Side-chain swaps in a nanobody against a bacterial P-II protein

The target is a bacterial nitrogen regulator of the P-II family. The site is a surface formed by two helices and nearby loops, where acidic side chains lie among hydrophobic ones.

Target sequence: MSKLKLVVIILNKEEFLDELLEGFLELDVRGATVIDSVGMGQLIANVPIFGGLRSLMSGARPYNKTILTVVDEEKIKPIIDVFEQICGCLDDPGSGLVFVLPVDYARGLQDKALS

Starting nanobody (VHH): QVQLVESGGGLVRPGGSLRLSCAASGSTVSSYSMGWYRQAPGKQRELVARILRKGITDYADSVKGRFTISRDNAKNAVYLQMNSLKPEDTAVYYCNALDVGAGYVDYWGQGTQVTVSS

The two are predicted to dock like this:
């Protein structure tokens, strides 16, 4: 049975994106897709005083990033450890969310491109 | 390019401590993700600890809280402080440097033996 997993990371502190991806590269996580996203709580919290869409249109960007990467399951713990050392403990408010799904089949992974 | 020489291994009683050193030459350790691996007889080599270029650390579950990896860029060396040693820690310990920028090239030391026995 495949031991591949999809790791999904909701990164609320987007300023840490580059450092996070550099850390993943050092864990031999060579591929990740980054998506601009908006969480419901983030959207609600950043609409001040329920003033509507005007504060969002003034250049405020209540976005987060969603990072998708397919990895062998032994990399999950290192990935979470790297995330927490850079972005803060996942139990703390505002740090983000990490969850993992099984992957039944994948192609296009670059794990063996250099051998 | 980089050459790695481990030292500090030896025989120690359970509960004891050892400090392994990895001296690097030919290149600076700050350019690499540095790590310690170990291999016991009849087993596959396994990661023990690593320290990424920005100082982020990663430990095997079996050593977490007992072992500490550190790097001294001025001395061009990497260390593994091993406390509360158990017979299960008996293995040859290898220093590793990973050059991500060169396409994931690994450099290995020759290893140093650690034996935990009463």
């Amino acid at each position: 049975m495949s031991k591949l997993k999809l790791v999904v990371i909701i990164l609320n502190k987007e300023e840490f994106l580059d450092e996070l991806l550099e850390g993943f590269l050092e864990l031999d996580v060579r591929g990740a897709t980054v998506i601009d996203s908006v969480g419901m709580g983030q959207l609600i919290a950043n609409v001040p005083i329920f003033g509507g869409l005007r504060s969002l249109m003034s250049g405020a960007r209540p976005y987060n990033k969603t990072i998708l990467t397919v990895v062998d399951e032994e990399k999950i713990k290192p990935i979470i450890d790297v995330f927490e050392q850079i972005c803060g403990c996942l139990d703390d408010p505002g740090s983000g969310l990490v969850f993992v799904l099984p992957v039944d089949y994948a192609r296009g992974l670059q794990d063996k491109a250099l051998s | 390019q980089v050459q790695l020489v481990e030292s500090g291994g030896g025989l120690v009683r359970p509960g004891g401590s050892l400090r392994l050193s990895c001296a690097a030459s030919g290149s600076t350790v700050s350019s690499y993700s540095m790590g310690w691996y170990r291999q016991a007889p009849g087993k596959q080599r396994e990661l023990v600890a690593r320290i990424l270029r920005k100082g982020i650390t990663d430990y095997a579950d079996s050593v977490k809280g007992r072992f500490t990896i550190s790097r001294d860029n001025a001395k061009n060396a990497v260390y593994l402080q091993m406390n509360s040693l158990k017979p299960e820690d008996t293995a040859v310990y290898y220093c590793n440097a990973l050059d991500v920028g060169a396409g994931y090239v690994d450099y290995w030391g020759q290893g140093t033996q650690v034996t935990v026995s009463s």

Numbering is sequential along each chain, with no antibody scheme. Nothing here is measured in a lab: every structure is modelled, and every effect is judged from the predicted interface. Each candidate is made from, and compared with, the best nanobody so far, called the working design.

Candidate 1. L52A shortens Leu52 in CDR2, which rests against target Gly23 and Glu26. The swap seems to diminish predicted affinity sharply, and no reliable pose emerges. Glycine has no side chain, so leucine probably fills a hollow on the helix that alanine leaves empty. The starting nanobody remains the working design.

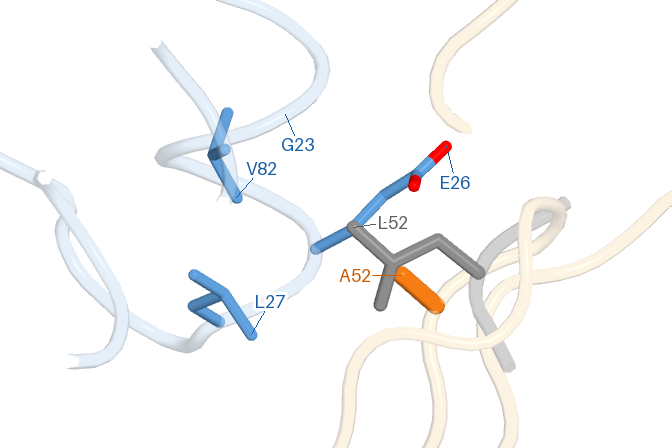
L52A near target Gly23, Glu26, Leu27 and Val82, with the old side chain gray, the new one orange and target residues blue. In every panel, a dashed line is a polar contact in that particular model; a bond that most other predictions lack is treated as absent in the text.

Candidate 2. L52V, K54R and Y104F come together. Leu52 covers target Gly23 and Glu26, and Lys54 touches target Glu19. Tyr104 in CDR3 lies against target Leu25, Asp28 and Arg30 and hydrogen-bonds to the Leu25 backbone. In the computational screen, the trio is predicted to weaken binding greatly. The placement is too uncertain to show contacts or single out a swap, and all three are dropped.

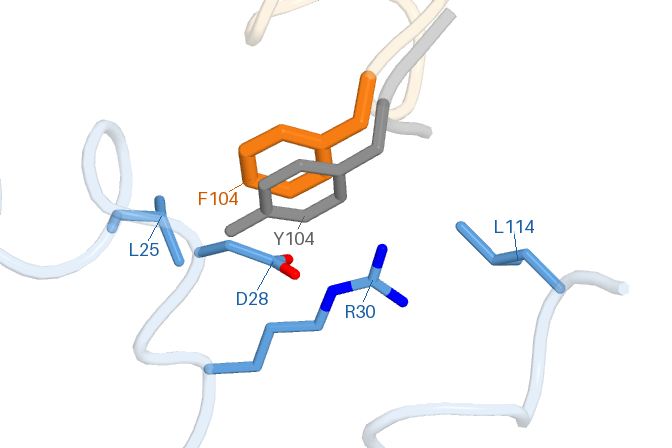
Y104F laid onto the earlier design's pose, beside target Leu25, Asp28 and Arg30.

Candidate 3. Y59F, L98I and Y104S alter Tyr59, which grazes target Lys77, Leu98, which grazes target Glu26, and Tyr104, which bonds to target Leu25. The predicted binding outlook is strongly negative, with no dependable pose. Serine keeps a hydroxyl but is probably too short to reach the same backbone, though the other swaps may contribute. None is kept.

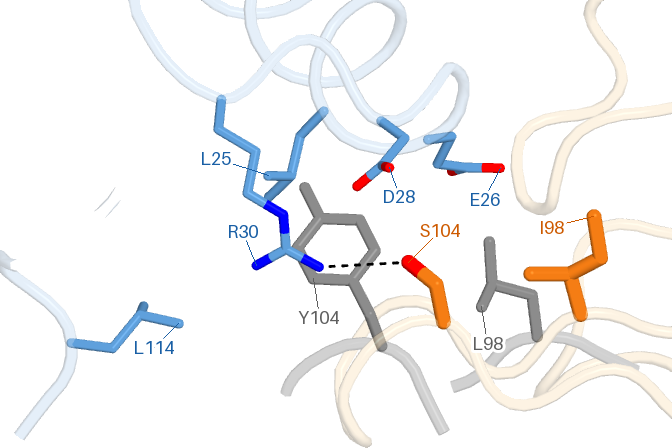
Y104S and L98I with target Leu25, Glu26, Asp28 and Arg30.

Candidate 4. L98V and V100F change two CDR3 residues: Leu98 brushes target Glu26, while Val100 sits against target Leu25 and Glu26. Affinity is estimated to be far lower than that of the working design, and the model cannot settle on a complex. A phenyl ring may crowd the helix where valine fits, but L98V could share the blame. Both are discarded.

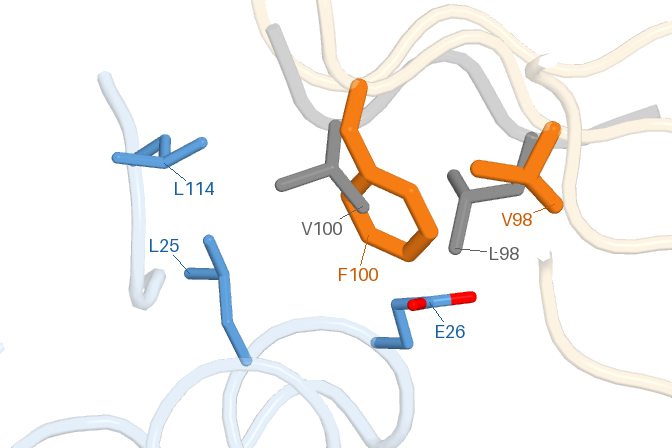
V100F and L98V with target Leu25, Glu26 and Leu114.

Candidate 5. Y59W, L98G and Y104E revisit the light contacts with target Lys77 and Glu26 and the tyrosine beside target Asp28. The computed result is a large loss relative to the working design, without a trustworthy pose. Glutamate could be repelled by Asp28, and glycine could loosen CDR3, but these effects cannot be separated. The set is dropped.

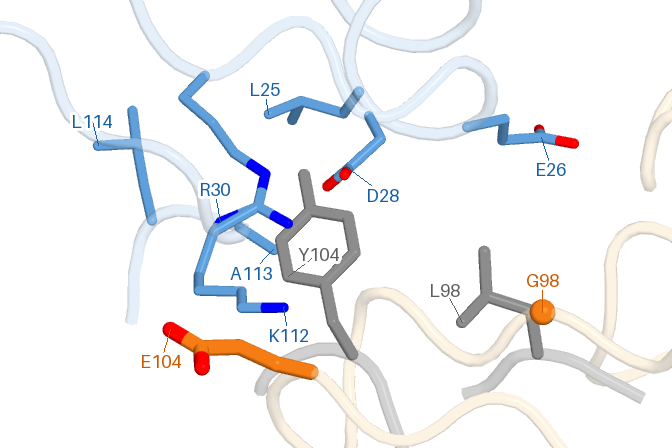
Y104E and L98G with target Leu25, Glu26, Asp28 and Arg30.

Candidate 6. R53Y and Y59R replace Arg53, which holds target Glu26 through packing, a salt bridge and a backbone hydrogen bond, and Tyr59, at the edge of target Lys77. Predicted binding gets much worse, and the pose is unresolved. Tyrosine cannot form the salt bridge, and the new arginine may repel Lys77, so either swap could be costly. Neither is kept.

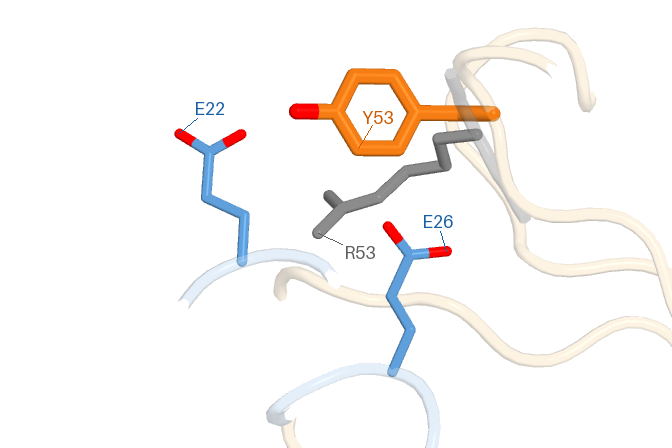
R53Y laid onto the earlier design's pose, beside target Glu22 and Glu26.

Candidate 7. L52Y, R53Y and K54R rewrite the CDR2 stretch that meets target Gly23, Glu26 and Glu19. Together they seem to cut modelled affinity steeply, leaving no credible placement. Extra bulk against the helix and the missing charge at binder position 53 are both plausible causes. The working design stands.

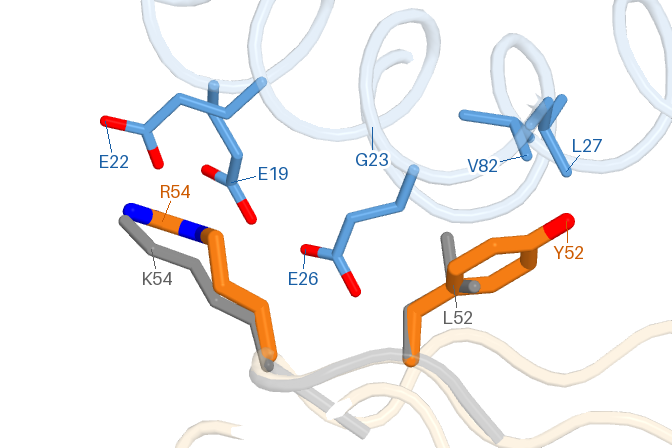
L52Y and K54R laid onto the earlier design's pose, near target Glu19, Glu22, Gly23 and Glu26.

Candidate 8. R53K and Y104W exchange the arginine paired with target Glu26 and the tyrosine bonded to target Leu25 for chemical relatives. The pair is predicted to weaken binding severely, with no reliable pose. Lysine lacks arginine's forked hydrogen-bonding group and tryptophan lacks the hydroxyl, so keeping charge and aromatic character may not be enough. Both are dropped.

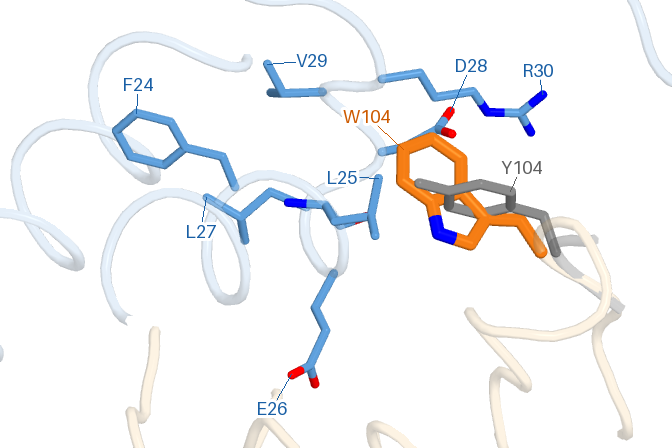
Y104W laid onto the earlier design's pose, beside target Leu25, Asp28, Val29 and Arg30.

Candidate 9. Y32V changes a CDR1 residue with no steady target contact, while I56R changes the CDR2 isoleucine resting on target Val82, Gln85 and Ile86. The computed outlook for binding is very poor, and the placement is uncertain. A charged group probably suits this largely hydrophobic patch badly, although Y32V might also disturb its own loop. Neither carries forward.

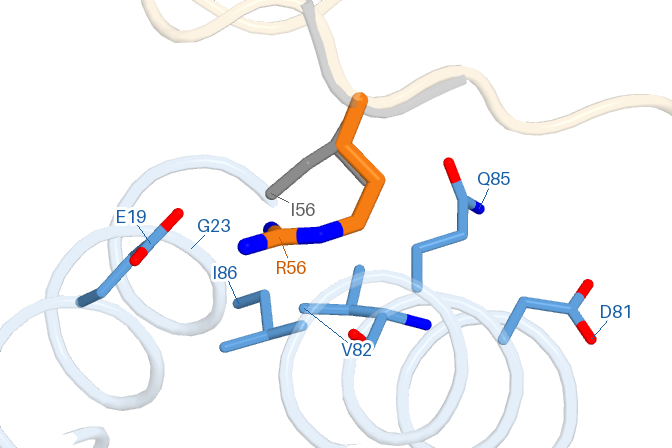
I56R laid onto the earlier design's pose, near target Val82, Gln85 and Ile86.

Candidate 10. Y104F, now alone, removes just the hydroxyl from the tyrosine that bonds to the target Leu25 backbone and touches target Asp28 and Arg30. Estimated affinity falls far below that of the working design, and no dependable pose remains. This suggests that the position needs a polar anchor, which a bare ring cannot supply. The swap is discarded.

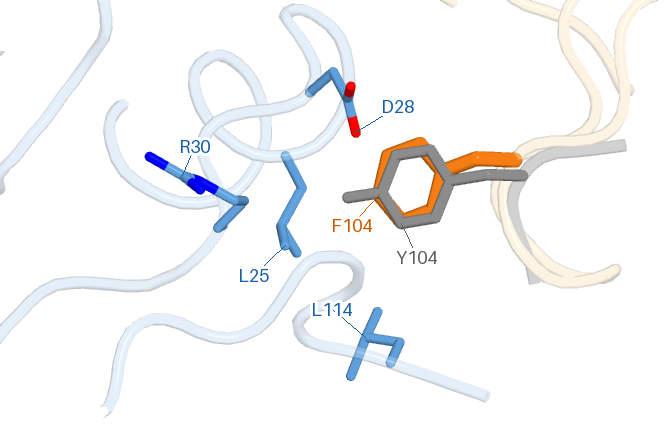
Y104F with target Leu25, Asp28, Arg30 and Leu114.

Candidate 11. I56M and Y104K replace the isoleucine on target Val82, Gln85 and Ile86 and the tyrosine on target Leu25, Asp28 and Arg30. The predicted result is a large gain over the working design. Met56 keeps the same partners, and binder Leu52 now also reaches target Val82. Lys104 gives up the tyrosine's contacts but forms a salt bridge with target Asp28, despite the like charge of Arg30 nearby. That bridge plausibly supplies a different polar anchor, while flexible methionine may settle better on the helix. Neither swap is isolated, and both enter the working design.

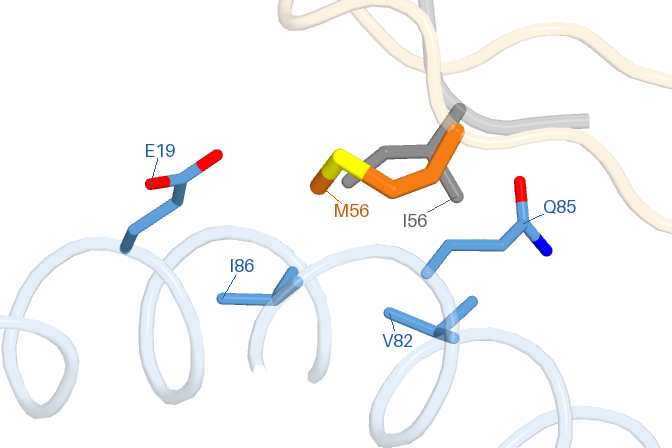
I56M with target Glu19, Val82, Gln85 and Ile86.

Candidate 12. N96D puts a charge at the base of CDR3, where Asn96 has no steady target contact. Modelled binding gets much worse. Asp96 makes no steady contact either. Elsewhere, binder Ser33 gains a hydrogen bond to the target Glu26 backbone, and Met56 loses touch with target Val82. These small changes do not explain so large a loss. Asn96 stays.

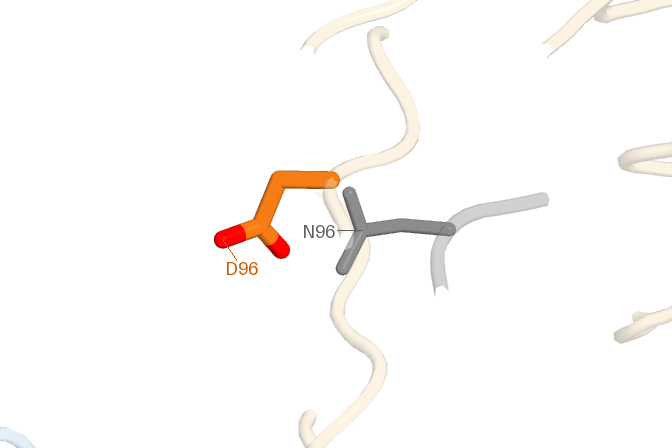
N96D, with no target residue close enough to be drawn.

Candidate 13. D58T replaces Asp58 in CDR2, which in the working design rests on target Pro78 and lies near the like charge of target Asp81. The swap seems to enhance predicted affinity. Thr58 packs against both residues and hydrogen-bonds to Asp81, so a repulsion has probably become an attraction. Binder Ser33 gains a bond to the target Glu26 backbone and Leu98 settles on target Glu26 and Asp28, though Lys64 loses a salt bridge with Asp81. D58T joins the working design.

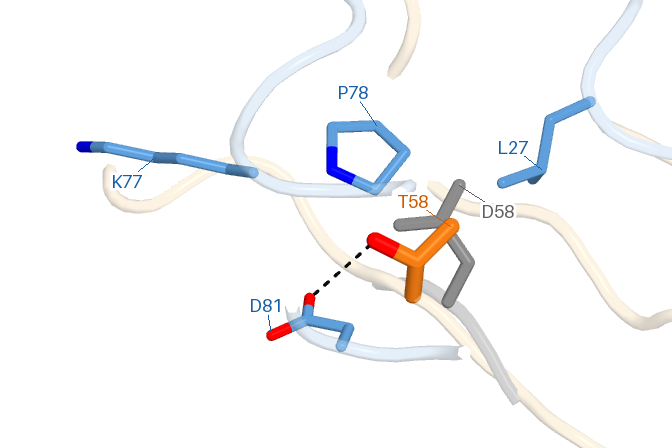
D58T with target Leu27, Lys77, Pro78 and Asp81.

Candidate 14. L52F, T57N and G101N alter Leu52, now on target Gly23, Glu26 and Val82, Thr57, whose backbone bonds to target Gln85, and Gly101, which has no steady contact. The screen predicts much weaker binding. The pose shifts: Phe52 lies on target Glu19, Glu22, Gly23 and Ile86, Asn57 only grazes Gln85, and Asn101 stays clear. Binder Arg53 loses its packing on target Glu26, Ser33 its bond there, and Thr58 its packing on target Asp81. The larger ring may push the nanobody out of register, though no swap is isolated. All are dropped.

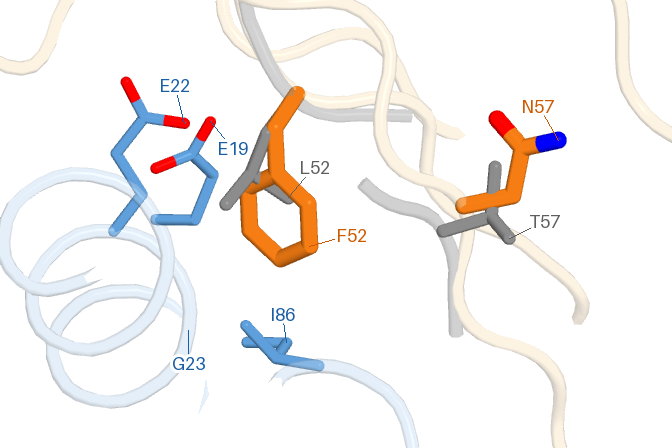
L52F and T57N, with the old binder laid onto the new pose, near target Glu19, Glu22, Gly23 and Ile86.

Candidate 15. R50E reverses the charge of Arg50, which lightly touches target Glu26 and Leu27, and R53K changes the arginine salt-bridged to Glu26. The predicted binding outlook is strongly negative. Glu50 remains a marginal contact, while Lys53 keeps the packing and backbone bond but loses the salt bridge. Binder Ser33 loses its bond to target Glu26, and Thr58 lets go of target Asp81, which pairs with binder Lys64 again. Both swaps probably leave the charge of Glu26 less well matched, and neither is kept.

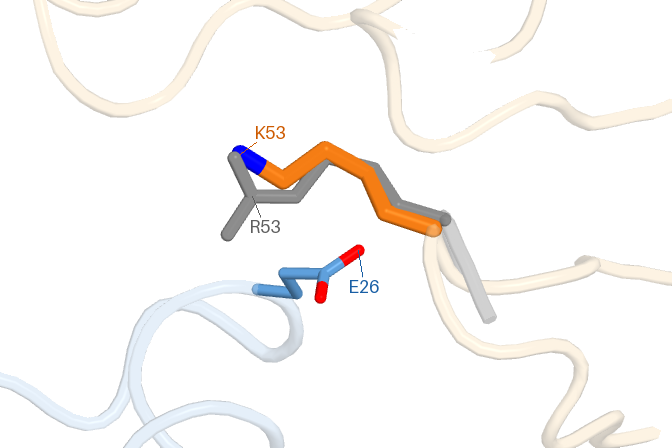
R53K beside target Glu26.

Candidate 16. T57D, G101N and D106A change the threonine whose backbone bonds to target Gln85 and two CDR3 residues without steady contacts. Affinity is estimated to be higher than that of the working design. Asp57 keeps the backbone bond, Asn101 stays clear, and Ala106 packs against target Ala113. Binder Leu98 and Trp108 now meet target Leu114, and Lys104 bonds to the target Val29 backbone. Removing the charge at position 106 may let the target's tail fold against the nanobody, but the credit cannot be divided. All three are kept.

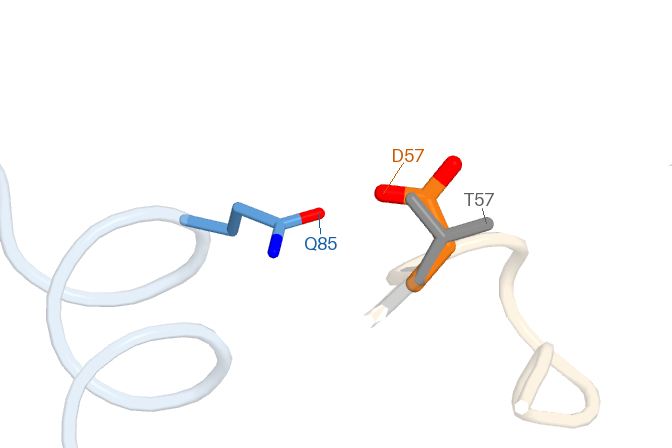
T57D beside target Gln85.

Candidate 16 is the best design overall, carrying I56M, T57D, D58T, G101N, Y104K and D106A. Its interface is modelled with confidence, and it is predicted to bind far better than the starting nanobody.

Final sequence: QVQLVESGGGLVRPGGSLRLSCAASGSTVSSYSMGWYRQAPGKQRELVARILRKGMDTYADSVKGRFTISRDNAKNAVYLQMNSLKPEDTAVYYCNALDVNAGKVAYWGQGTQVTVSS

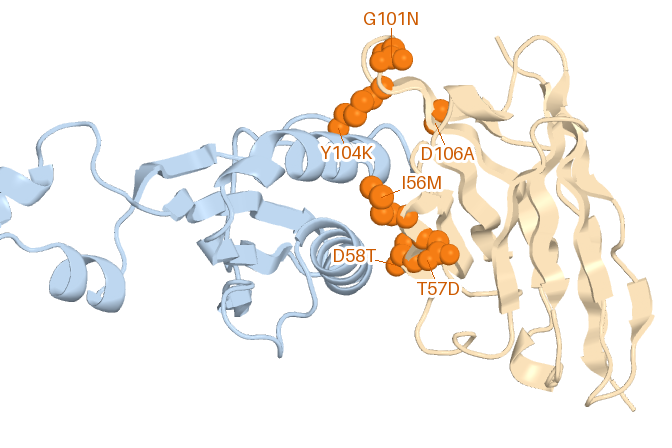
The whole final complex, with the target pale blue, the binder pale orange and side chains that differ from the start as orange spheres.

The predictions favor a binder that surrounds target Glu26, with Arg53 providing the salt bridge, Ser33 a hydrogen bond to the backbone, and Leu52, Leu98 and Val100 aliphatic packing. Along the other helix, they favor a flexible hydrophobic side chain at binder position 56, a backbone bond from 57 to target Gln85, and a neutral hydrogen-bonding residue at 58 facing target Asp81. Framework Asp61 pairs with target Lys77.

Binder position 104 appears to need a long side chain with a polar anchor, and the best designs use lysine against target Asp28. A small nonpolar residue at 106 accompanies packing of the target's Ala113 and Leu114 against CDR3 and framework Trp108.

Single swaps argue against alanine at binder position 52, phenylalanine at 104, and aspartate at 58 or 96. Evidence from combined swaps also disfavors aromatic rings at 52 or 100, replacing Arg53, arginine at 56, and glutamate at 50 or 104, near the target's own acidic residues.